The target was a homing endonuclease LAGLIDADG domain-containing protein from Liquorilactobacillus, possibly a single domain of it, with the sequence: MGDWILNAKKRNQLLTVLKTLGALNVLKKDNSYDIYIVEKAFLKVMLIINFLGSIGAYFECCPVTNEKGNITVFHIIIHDYSSM

The starting binder was an antibody Fv of 241 residues: VH: QVQLVQSGAEVKKPGSSVKVSCKASGGSLKSFRLSWVRQAPGQGLEWMGWILARYGVTNYAQKFQGRVIITADESSNTAYMELNSLKSEDTAVYYCAKSDIYYFTGSSYRAVFPFDIWGQGTMVTVSS VL: DIVLTQTPLSLPVSLGDQASISCRSSQSPLHRFRRSRLHWYLQKPGQSPKLLIYKVSNRASGVPDRFSGSGSGTDFTLKISRVEAEDLGVYFCSQQPPGWATTFGAGTKLELK

This is the structural model for those sequences.
Amino acid sequence: MGDWILNAKKRNQLLTVLKTLGALNVLKKDNSYDIYIVEKAFLKVMLIINFLGSIGAYFECCPVTNEKGNITVFHIIIHDYSSM
Amino acid sequence: QVQLVQSGAEVKKPGSSVKVSCKASGGSLKSFRLSWVRQAPGQGLEWMGWILARYGVTNYAQKFQGRVIITADESSNTAYMELNSLKSEDTAVYYCAKSDIYYFTGSSYRAVFPFDIWGQGTMVTVSS
Amino acid sequence: DIVLTQTPLSLPVSLGDQASISCRSSQSPLHRFRRSRLHWYLQKPGQSPKLLIYKVSNRASGVPDRFSGSGSGTDFTLKISRVEAEDLGVYFCSQQPPGWATTFGAGTKLELK
Repeated sequence: MGDWILNAKKRNQLLTVLKTLGALNVLKKDNSYDIYIVEKAFLKVMLIINFLGSIGAYFECCPVTNEKGNITVFHIIIHDYSSM
Repeated sequence: QVQLVQSGAEVKKPGSSVKVSCKASGGSLKSFRLSWVRQAPGQGLEWMGWILARYGVTNYAQKFQGRVIITADESSNTAYMELNSLKSEDTAVYYCAKSDIYYFTGSSYRAVFPFDIWGQGTMVTVSS
Repeated sequence: DIVLTQTPLSLPVSLGDQASISCRSSQSPLHRFRRSRLHWYLQKPGQSPKLLIYKVSNRASGVPDRFSGSGSGTDFTLKISRVEAEDLGVYFCSQQPPGWATTFGAGTKLELK
């Protein structure tokens, strides 16, 4: 079986669940899907990364800080295995 | 501890369908990933697909795409595997097996899904 | 698609022997997503498979310390330091390639001479 993301049906499953978990704006990039969640919505981040882990996706979650070092956004990167 | 109990053996004719059940006890079906694996007589193990009941997500092996449907019923805590357009080559023991759902624990970055609990197996015989 | 090649397919032993079973993955050793996702199962006659080793070298709960797993890249080994009667059966390796699928090796039958 190929990568989940390369199949239109499996991509729709991924995006549907992400929307339900609060990822309303998923950005498609060359080799990834990117999600930005404001810091105060950290529960959404936890729900999303538990889902991504449960499907075996390769992902990263990186805090984005302002000039004072405070976290403002969490950046979730879901890698596309077929491009890597 | 979770236990998986499967429905009984079935004899089917070519071209028909079979639906095997896998009832979980000792834990919610929504708390783990459930796979179906089959084994033809005297042969090895063949993965068919999995379901994440918590999210309603399925993934099927390419060989079975279009013929297999894996579902879950939360109210009965039971998963089902339906295999359509049966052939004699589909004669096998069908197992359900669970893997833990990934949880963020701080110590594990990459999820792994070994099958730690297996059902007892369901023999499906396809013959004229 | 990943192919897992197990050798030997049949391993006759006497009780008390050391046994060694190999599993080779067809996937490139440089593919960074598959290296730690190799598992071993034992299927005793008339029983369901049971997990022995996960993530190359970690013993599952209740598995005796005479079982050990090792390997890296594409080559993996299961060793039994002293075979007991309860260890007889078919051993399968398994790997989770990219794309959330699972593949099994063909199995190695551990049997008495």

Residues are numbered sequentially along each chain, with the prefix H: for the heavy chain, L: for the light chain and none for the target. All structures and effects described here were computed with a predictive model and were not measured, so real binding may differ.

The site comprised a helical surface bearing Gln13, Val17 and the stretch from Ile49 to Ile55, together with the following loop through Gly56 and Tyr58. In the starting design, H:Arg33 hydrogen-bonded to the backbone of Ser54. From CDR-H2, H:Trp50 and H:Leu52 lay against Ile55, while H:Tyr55 and H:Val57 covered Phe51. CDR-H3 placed H:Tyr102 on Gly53, H:Phe104 on Ile49 and H:Phe113 on Ser54 and Gly56. The light chain met Tyr58 through L:Phe33, and Trp4 and Ile55 through L:Trp100.

## Design 1: L:R37N

The substitution L:R37N in CDR-L1 was predicted to be harmless, with no gain over the starting design. The arginine had only grazed Gly56, and the shorter, neutral asparagine made no lasting contact. Nearby, L:Arg32 gained a hydrogen bond to Tyr81. The long, charged side chain seemed dispensable at this stage, and the starting design was retained.

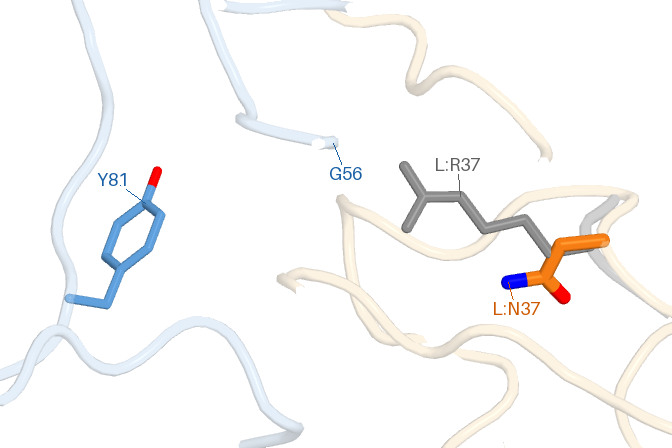
L:R37N with Gly56 and Tyr81, showing the old side chain in gray, the new one in orange and target residues in blue. In every panel, a dashed line is a polar contact in that particular model; the discussion ignores those that don't recur across predictions.

## Design 2: H:Y55V/H:V57S

With H:Y55V/H:V57S in CDR-H2, computed binding went down sharply. H:Tyr55 had rested on Val17 and Phe51, and H:Val57 on Phe51, but the new design could not be placed reliably on the target. Exchanging a ring for a small branched group and a valine for a polar serine probably stripped the cover from this hydrophobic patch. The share of each substitution could not be separated, and both were discarded.

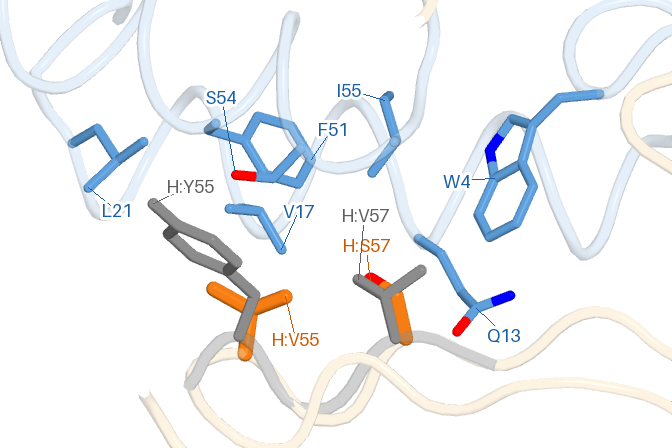
H:Y55V/H:V57S laid onto the earlier pose, with target residues including Gln13, Val17 and Phe51.

## Design 3: H:R33L

H:R33L in CDR-H1 made the antibody much less likely to bind, by the model. The arginine had hydrogen-bonded to the backbone of Ser54, and with leucine no dependable pose emerged. Backbone carbonyls near the end of a helix often lack partners, and arginine can reach and satisfy them, whereas a leucine side chain cannot. This single substitution therefore suggested that H:Arg33 was a polar anchor, and the arginine was kept.

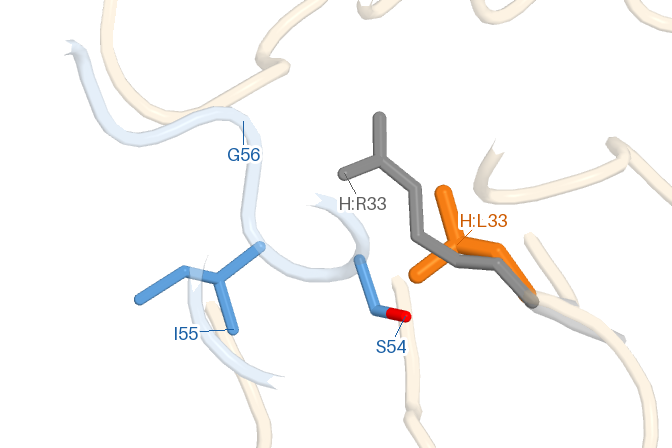
H:R33L superimposed on the earlier pose, beside Ser54, Ile55 and Gly56.

## Design 4: H:L52I

Computed binding was essentially unchanged by H:L52I in CDR-H2. Isoleucine lay against Ser54 and Ile55 just as leucine had, although H:Phe113 lost its contact with Gly56. The two side chains are equal in size and similarly hydrophobic, so the position of the branch apparently mattered little. The substitution was not carried forward.

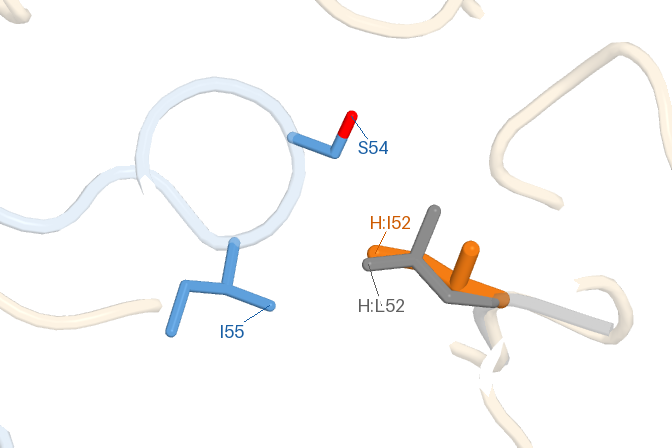
H:L52I next to Ser54 and Ile55.

## Design 5: H:L52F

At the same position, H:L52F was predicted to be very harmful. Where leucine had fitted against Ser54 and Ile55, phenylalanine left the model without a credible arrangement of the complex. Since isoleucine had been tolerated, the likely cause was size and shape, with a rigid ring too bulky for the space beside the helix. The starting design remained the best design so far.

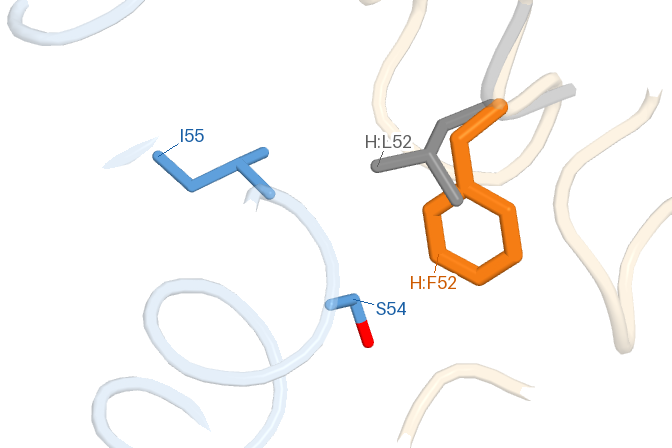
H:L52F placed on the earlier pose, with Ser54 and Ile55.

## Design 6: H:T58D

Computed binding went up with H:T58D in CDR-H2. The backbone of the threonine had hydrogen-bonded to Gln13, whereas the aspartate only brushed that residue. The antibody also shifted on the target, and L:Pro98 came to rest on Tyr58. The local contacts did not explain the gain, although a negative charge may have suited a helix that carries Lys9 and Lys10. This became the best design so far.

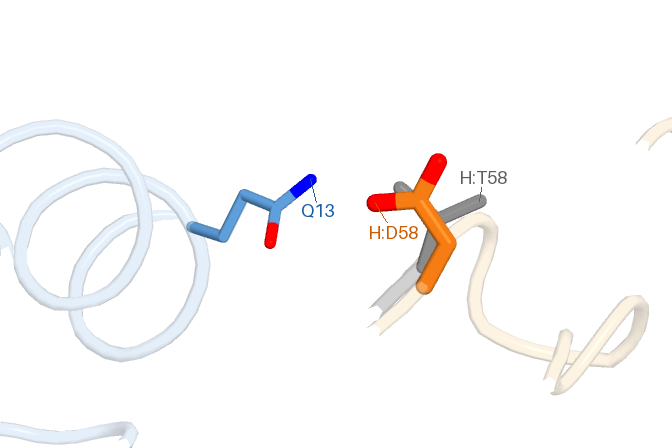
H:T58D beside Gln13.

## Design 7: H:L52Y/H:I101A

The pair H:L52Y/H:I101A left the antibody far less likely to bind, by the model. H:Leu52 had been seated on Ser54 and Ile55, while H:Ile101 in CDR-H3 had been at the fringe of Ser54. No reliable pose was found after the change. The result agreed with the earlier sign that a ring did not fit at H:52, though the smaller alanine may also have removed support from CDR-H3. Neither substitution was kept.

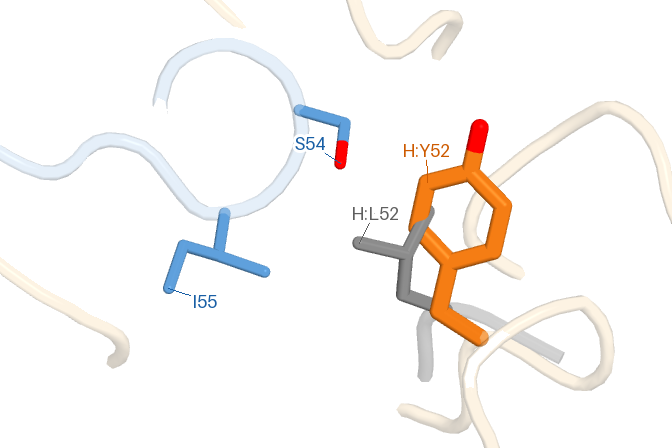
The H:L52Y substitution with Ser54 and Ile55.

## Design 8: H:Y103K/H:R110K

H:Y103K/H:R110K in CDR-H3 was predicted to be neutral. Lysine at H:103 skimmed Asn50 as the tyrosine had, and neither arginine nor lysine at H:110 engaged the target consistently. Elsewhere, L:Trp100 lost its contact with Trp4. Both positions appeared peripheral, which would explain why even replacing a ring with a charged chain had little effect. The design carrying H:T58D alone stayed in place.

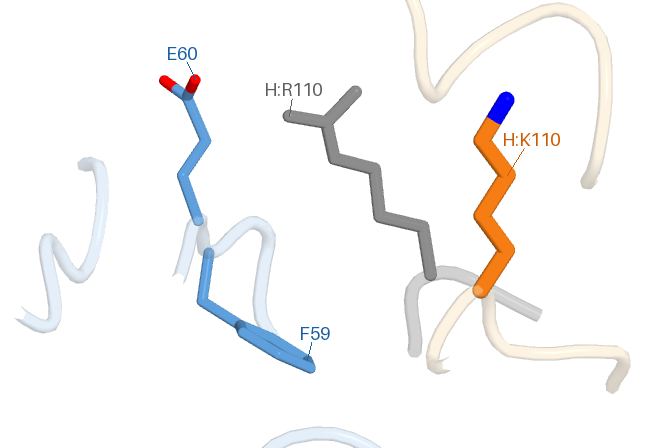
The H:R110K substitution with Phe59 and Glu60.

## Design 9: H:F104Y/H:R110S

The model found H:F104Y/H:R110S about as likely to bind as the best design so far. H:Phe104 had lain on Met46 and Ile49, with its backbone hydrogen-bonded to Asn50. Tyrosine preserved the contacts with Ile49 and Asn50 but lost Met46, and H:Arg33 gained a hydrogen bond to the backbone of Ile55. Serine at H:110, like arginine, stayed clear of the target. The retained ring probably did much the same work as before, and the pair was not adopted.

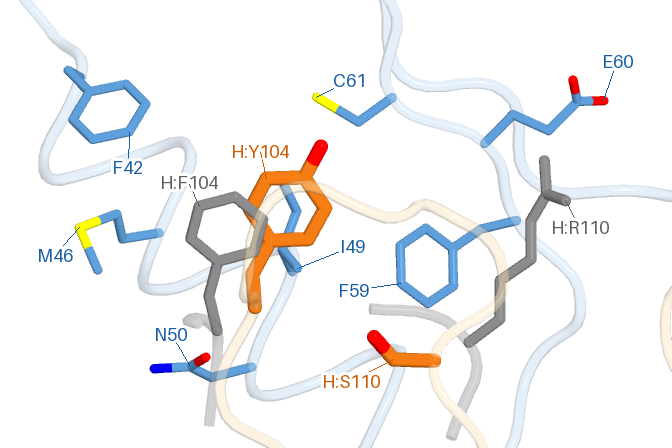
H:F104Y/H:R110S with target residues including Met46, Ile49, Asn50 and Glu60.

## Design 10: H:Y55F/H:F104L

For H:Y55F/H:F104L, computed binding went down. Phenylalanine at H:55 kept the contact with Phe51 but lost Val17. Leucine at H:104 still reached Met46 and Ile49, but the backbone hydrogen bond to Asn50 disappeared, as did the packing of H:Tyr102 on Asn50. Both substitutions preserved hydrophobic character, so the tyrosine hydroxyl, the flat ring at H:104, or both may have helped to seat the loops. The pair was dropped.

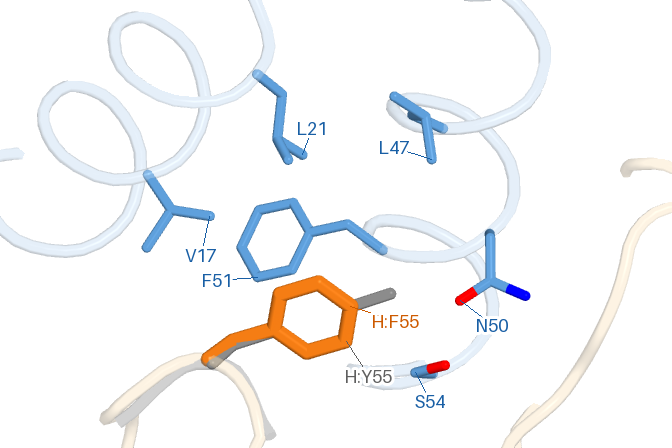
The H:Y55F substitution among target residues including Val17, Asn50 and Phe51.

## Design 11: H:A111G/H:F113N

H:A111G/H:F113N in CDR-H3 was predicted to be helpful. By this stage neither original residue touched the target steadily. The asparagine did not either, and the glycine came only just within reach of Gly53. The main changes lay elsewhere: H:Arg33 hydrogen-bonded to the backbone of Ile55, and the backbones of H:Asp58 and L:Gln96 bonded to Gln13 and Tyr58, respectively, while L:Trp100 left Trp4. A more flexible, less bulky loop may have let neighboring residues settle closer. The two substitutions were carried forward together in the new best design so far.

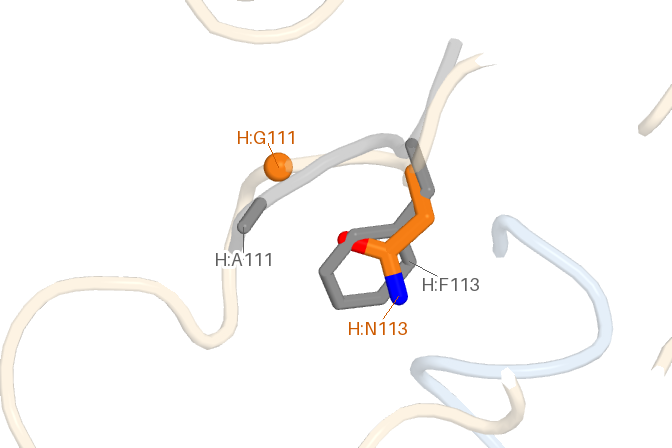
H:A111G/H:F113N, with no target residue near enough to be drawn.

## Design 12: H:Y103L/L:F33I

By the model, H:Y103L/L:F33I was less likely to bind. Leucine at H:103 remained at the edge of Asn50, like the tyrosine. In CDR-L1, however, L:Phe33 had spanned Tyr58, Glu60 and His79, and isoleucine reached only Tyr58. L:Leu30 also lost its contact with Tyr58, and the backbone hydrogen bonds from H:Asp58 and L:Gln96 were gone. As H:103 had accepted lysine earlier, loss of the broad ring at L:33 was the more plausible cause, though it was not tested alone. Both substitutions were set aside.

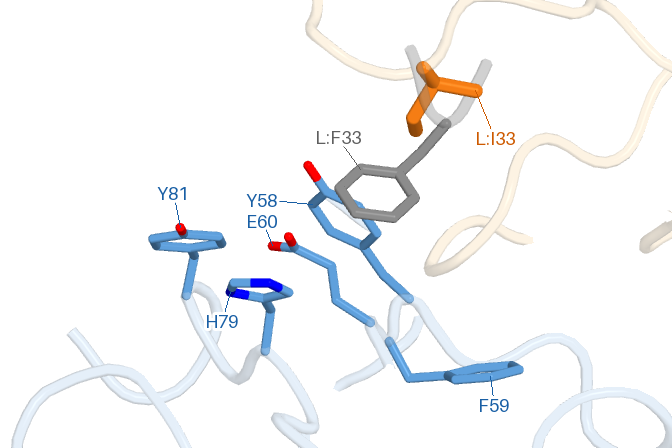
The L:F33I substitution with Tyr58, Phe59, Glu60, His79 and Tyr81.

## Design 13: L:R34G/L:P97G

With L:R34G/L:P97G, computed binding went up. Both original residues, in CDR-L1 and CDR-L3 respectively, had made only glancing contact with Tyr58. L:Gly34 made no stable contact, and L:Gly97 lightly touched Gly56 and Tyr58. Around them, L:Gln27 gained packing and a hydrogen bond with Tyr58, and H:Val112 settled on Gly56, although the backbone bond from H:Asp58 to Gln13 was lost. The glycines may have given the loops room and freedom to close around Tyr58. The pair was retained, giving a new best design so far.

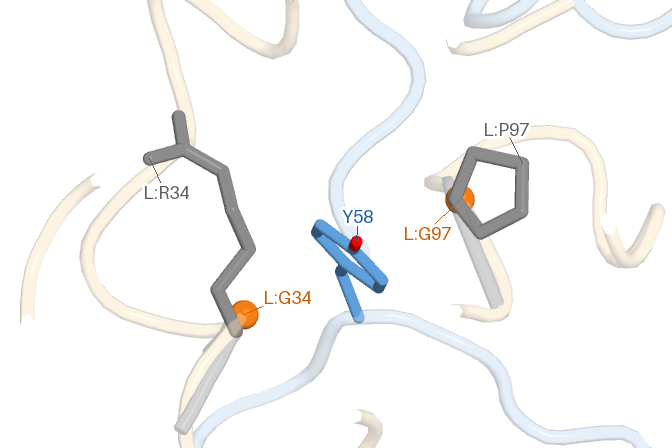
L:R34G/L:P97G near Tyr58.

## Design 14: H:S108T/L:R35S

H:S108T/L:R35S was predicted to make no appreciable difference. Neither position, in CDR-H3 and CDR-L1 respectively, held a steady contact before or after. L:Gln27 lost its interactions with Tyr58 without evident cost, which suggested that these had not been the sole source of the preceding gain. The substitutions were not kept.

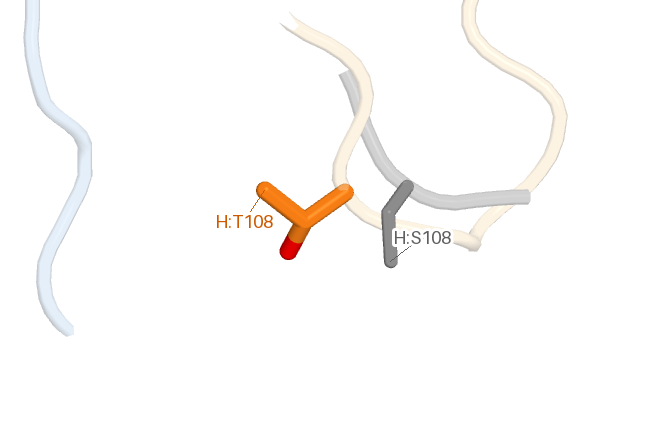
The H:S108T substitution, with no target residue within drawing distance.

## Design 15: H:W50R/H:Y102K

Computed binding fell steeply with H:W50R/H:Y102K. H:Trp50 had covered Ile55, while H:Tyr102 had lain along Ile49, Asn50 and Gly53 with its backbone hydrogen-bonded to Ser54. The altered antibody had no trustworthy pose. Flexible, charged chains were probably poor replacements for rings on this uncharged surface, where burying them would be costly. Either substitution could have been responsible, and neither was adopted.

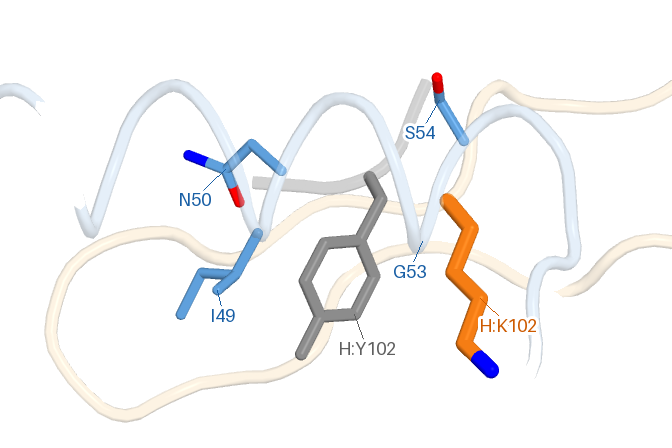
The H:Y102K substitution with Ile49, Asn50, Gly53 and Ser54.

## The final design and the target's preferences

Design 13 was the best overall, combining H:T58D/H:A111G/H:F113N with L:R34G/L:P97G. Its sequence was: VH: QVQLVQSGAEVKKPGSSVKVSCKASGGSLKSFRLSWVRQAPGQGLEWMGWILARYGVDNYAQKFQGRVIITADESSNTAYMELNSLKSEDTAVYYCAKSDIYYFTGSSYRGVNPFDIWGQGTMVTVSS VL: DIVLTQTPLSLPVSLGDQASISCRSSQSPLHRFGRSRLHWYLQKPGQSPKLLIYKVSNRASGVPDRFSGSGSGTDFTLKISRVEAEDLGVYFCSQQGPGWATTFGAGTKLELK

It was predicted to be far more likely to bind than the starting design, although the modelled interface was only moderately certain. In that interface H:Asp58 formed a salt bridge with Lys9 and a hydrogen bond to Gln13, and L:Arg32 paired with Glu60. L:Trp100 lay against Leu6, Lys10, Leu14 and Ile55, and several light-chain residues surrounded Tyr58.

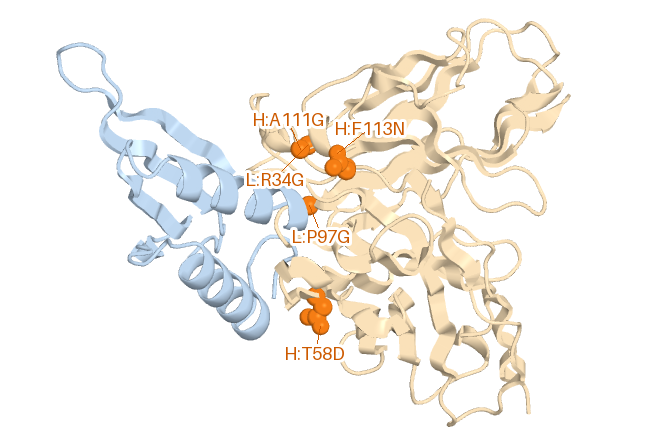
The final complex, with the target in pale blue, the binder in pale orange and side chains that differ from the start as orange spheres.

The predictions favored a binder that gripped the helix around Ser54 and Ile55, with arginine at H:33 bonding to its backbone and a medium aliphatic side chain, leucine or isoleucine, at H:52. Aspartate was preferred to threonine at H:58, near Lys9. Evidence from paired substitutions supported keeping H:Trp50 on Ile55, H:Tyr55 and H:Val57 on Phe51, H:Tyr102 along Ile49 to Gly53, phenylalanine or tyrosine at H:104, and L:Phe33 across Tyr58, Glu60 and His79. Smaller or more flexible residues were favored, again in pairs, at H:111 and H:113 and at L:34 and L:97, where they seemed to help their neighbors make contact. The changes to avoid, by the model, were a ring at H:52, loss of the hydrogen-bonding side chain at H:33, and replacement of the contacting aromatic residues with smaller or charged ones.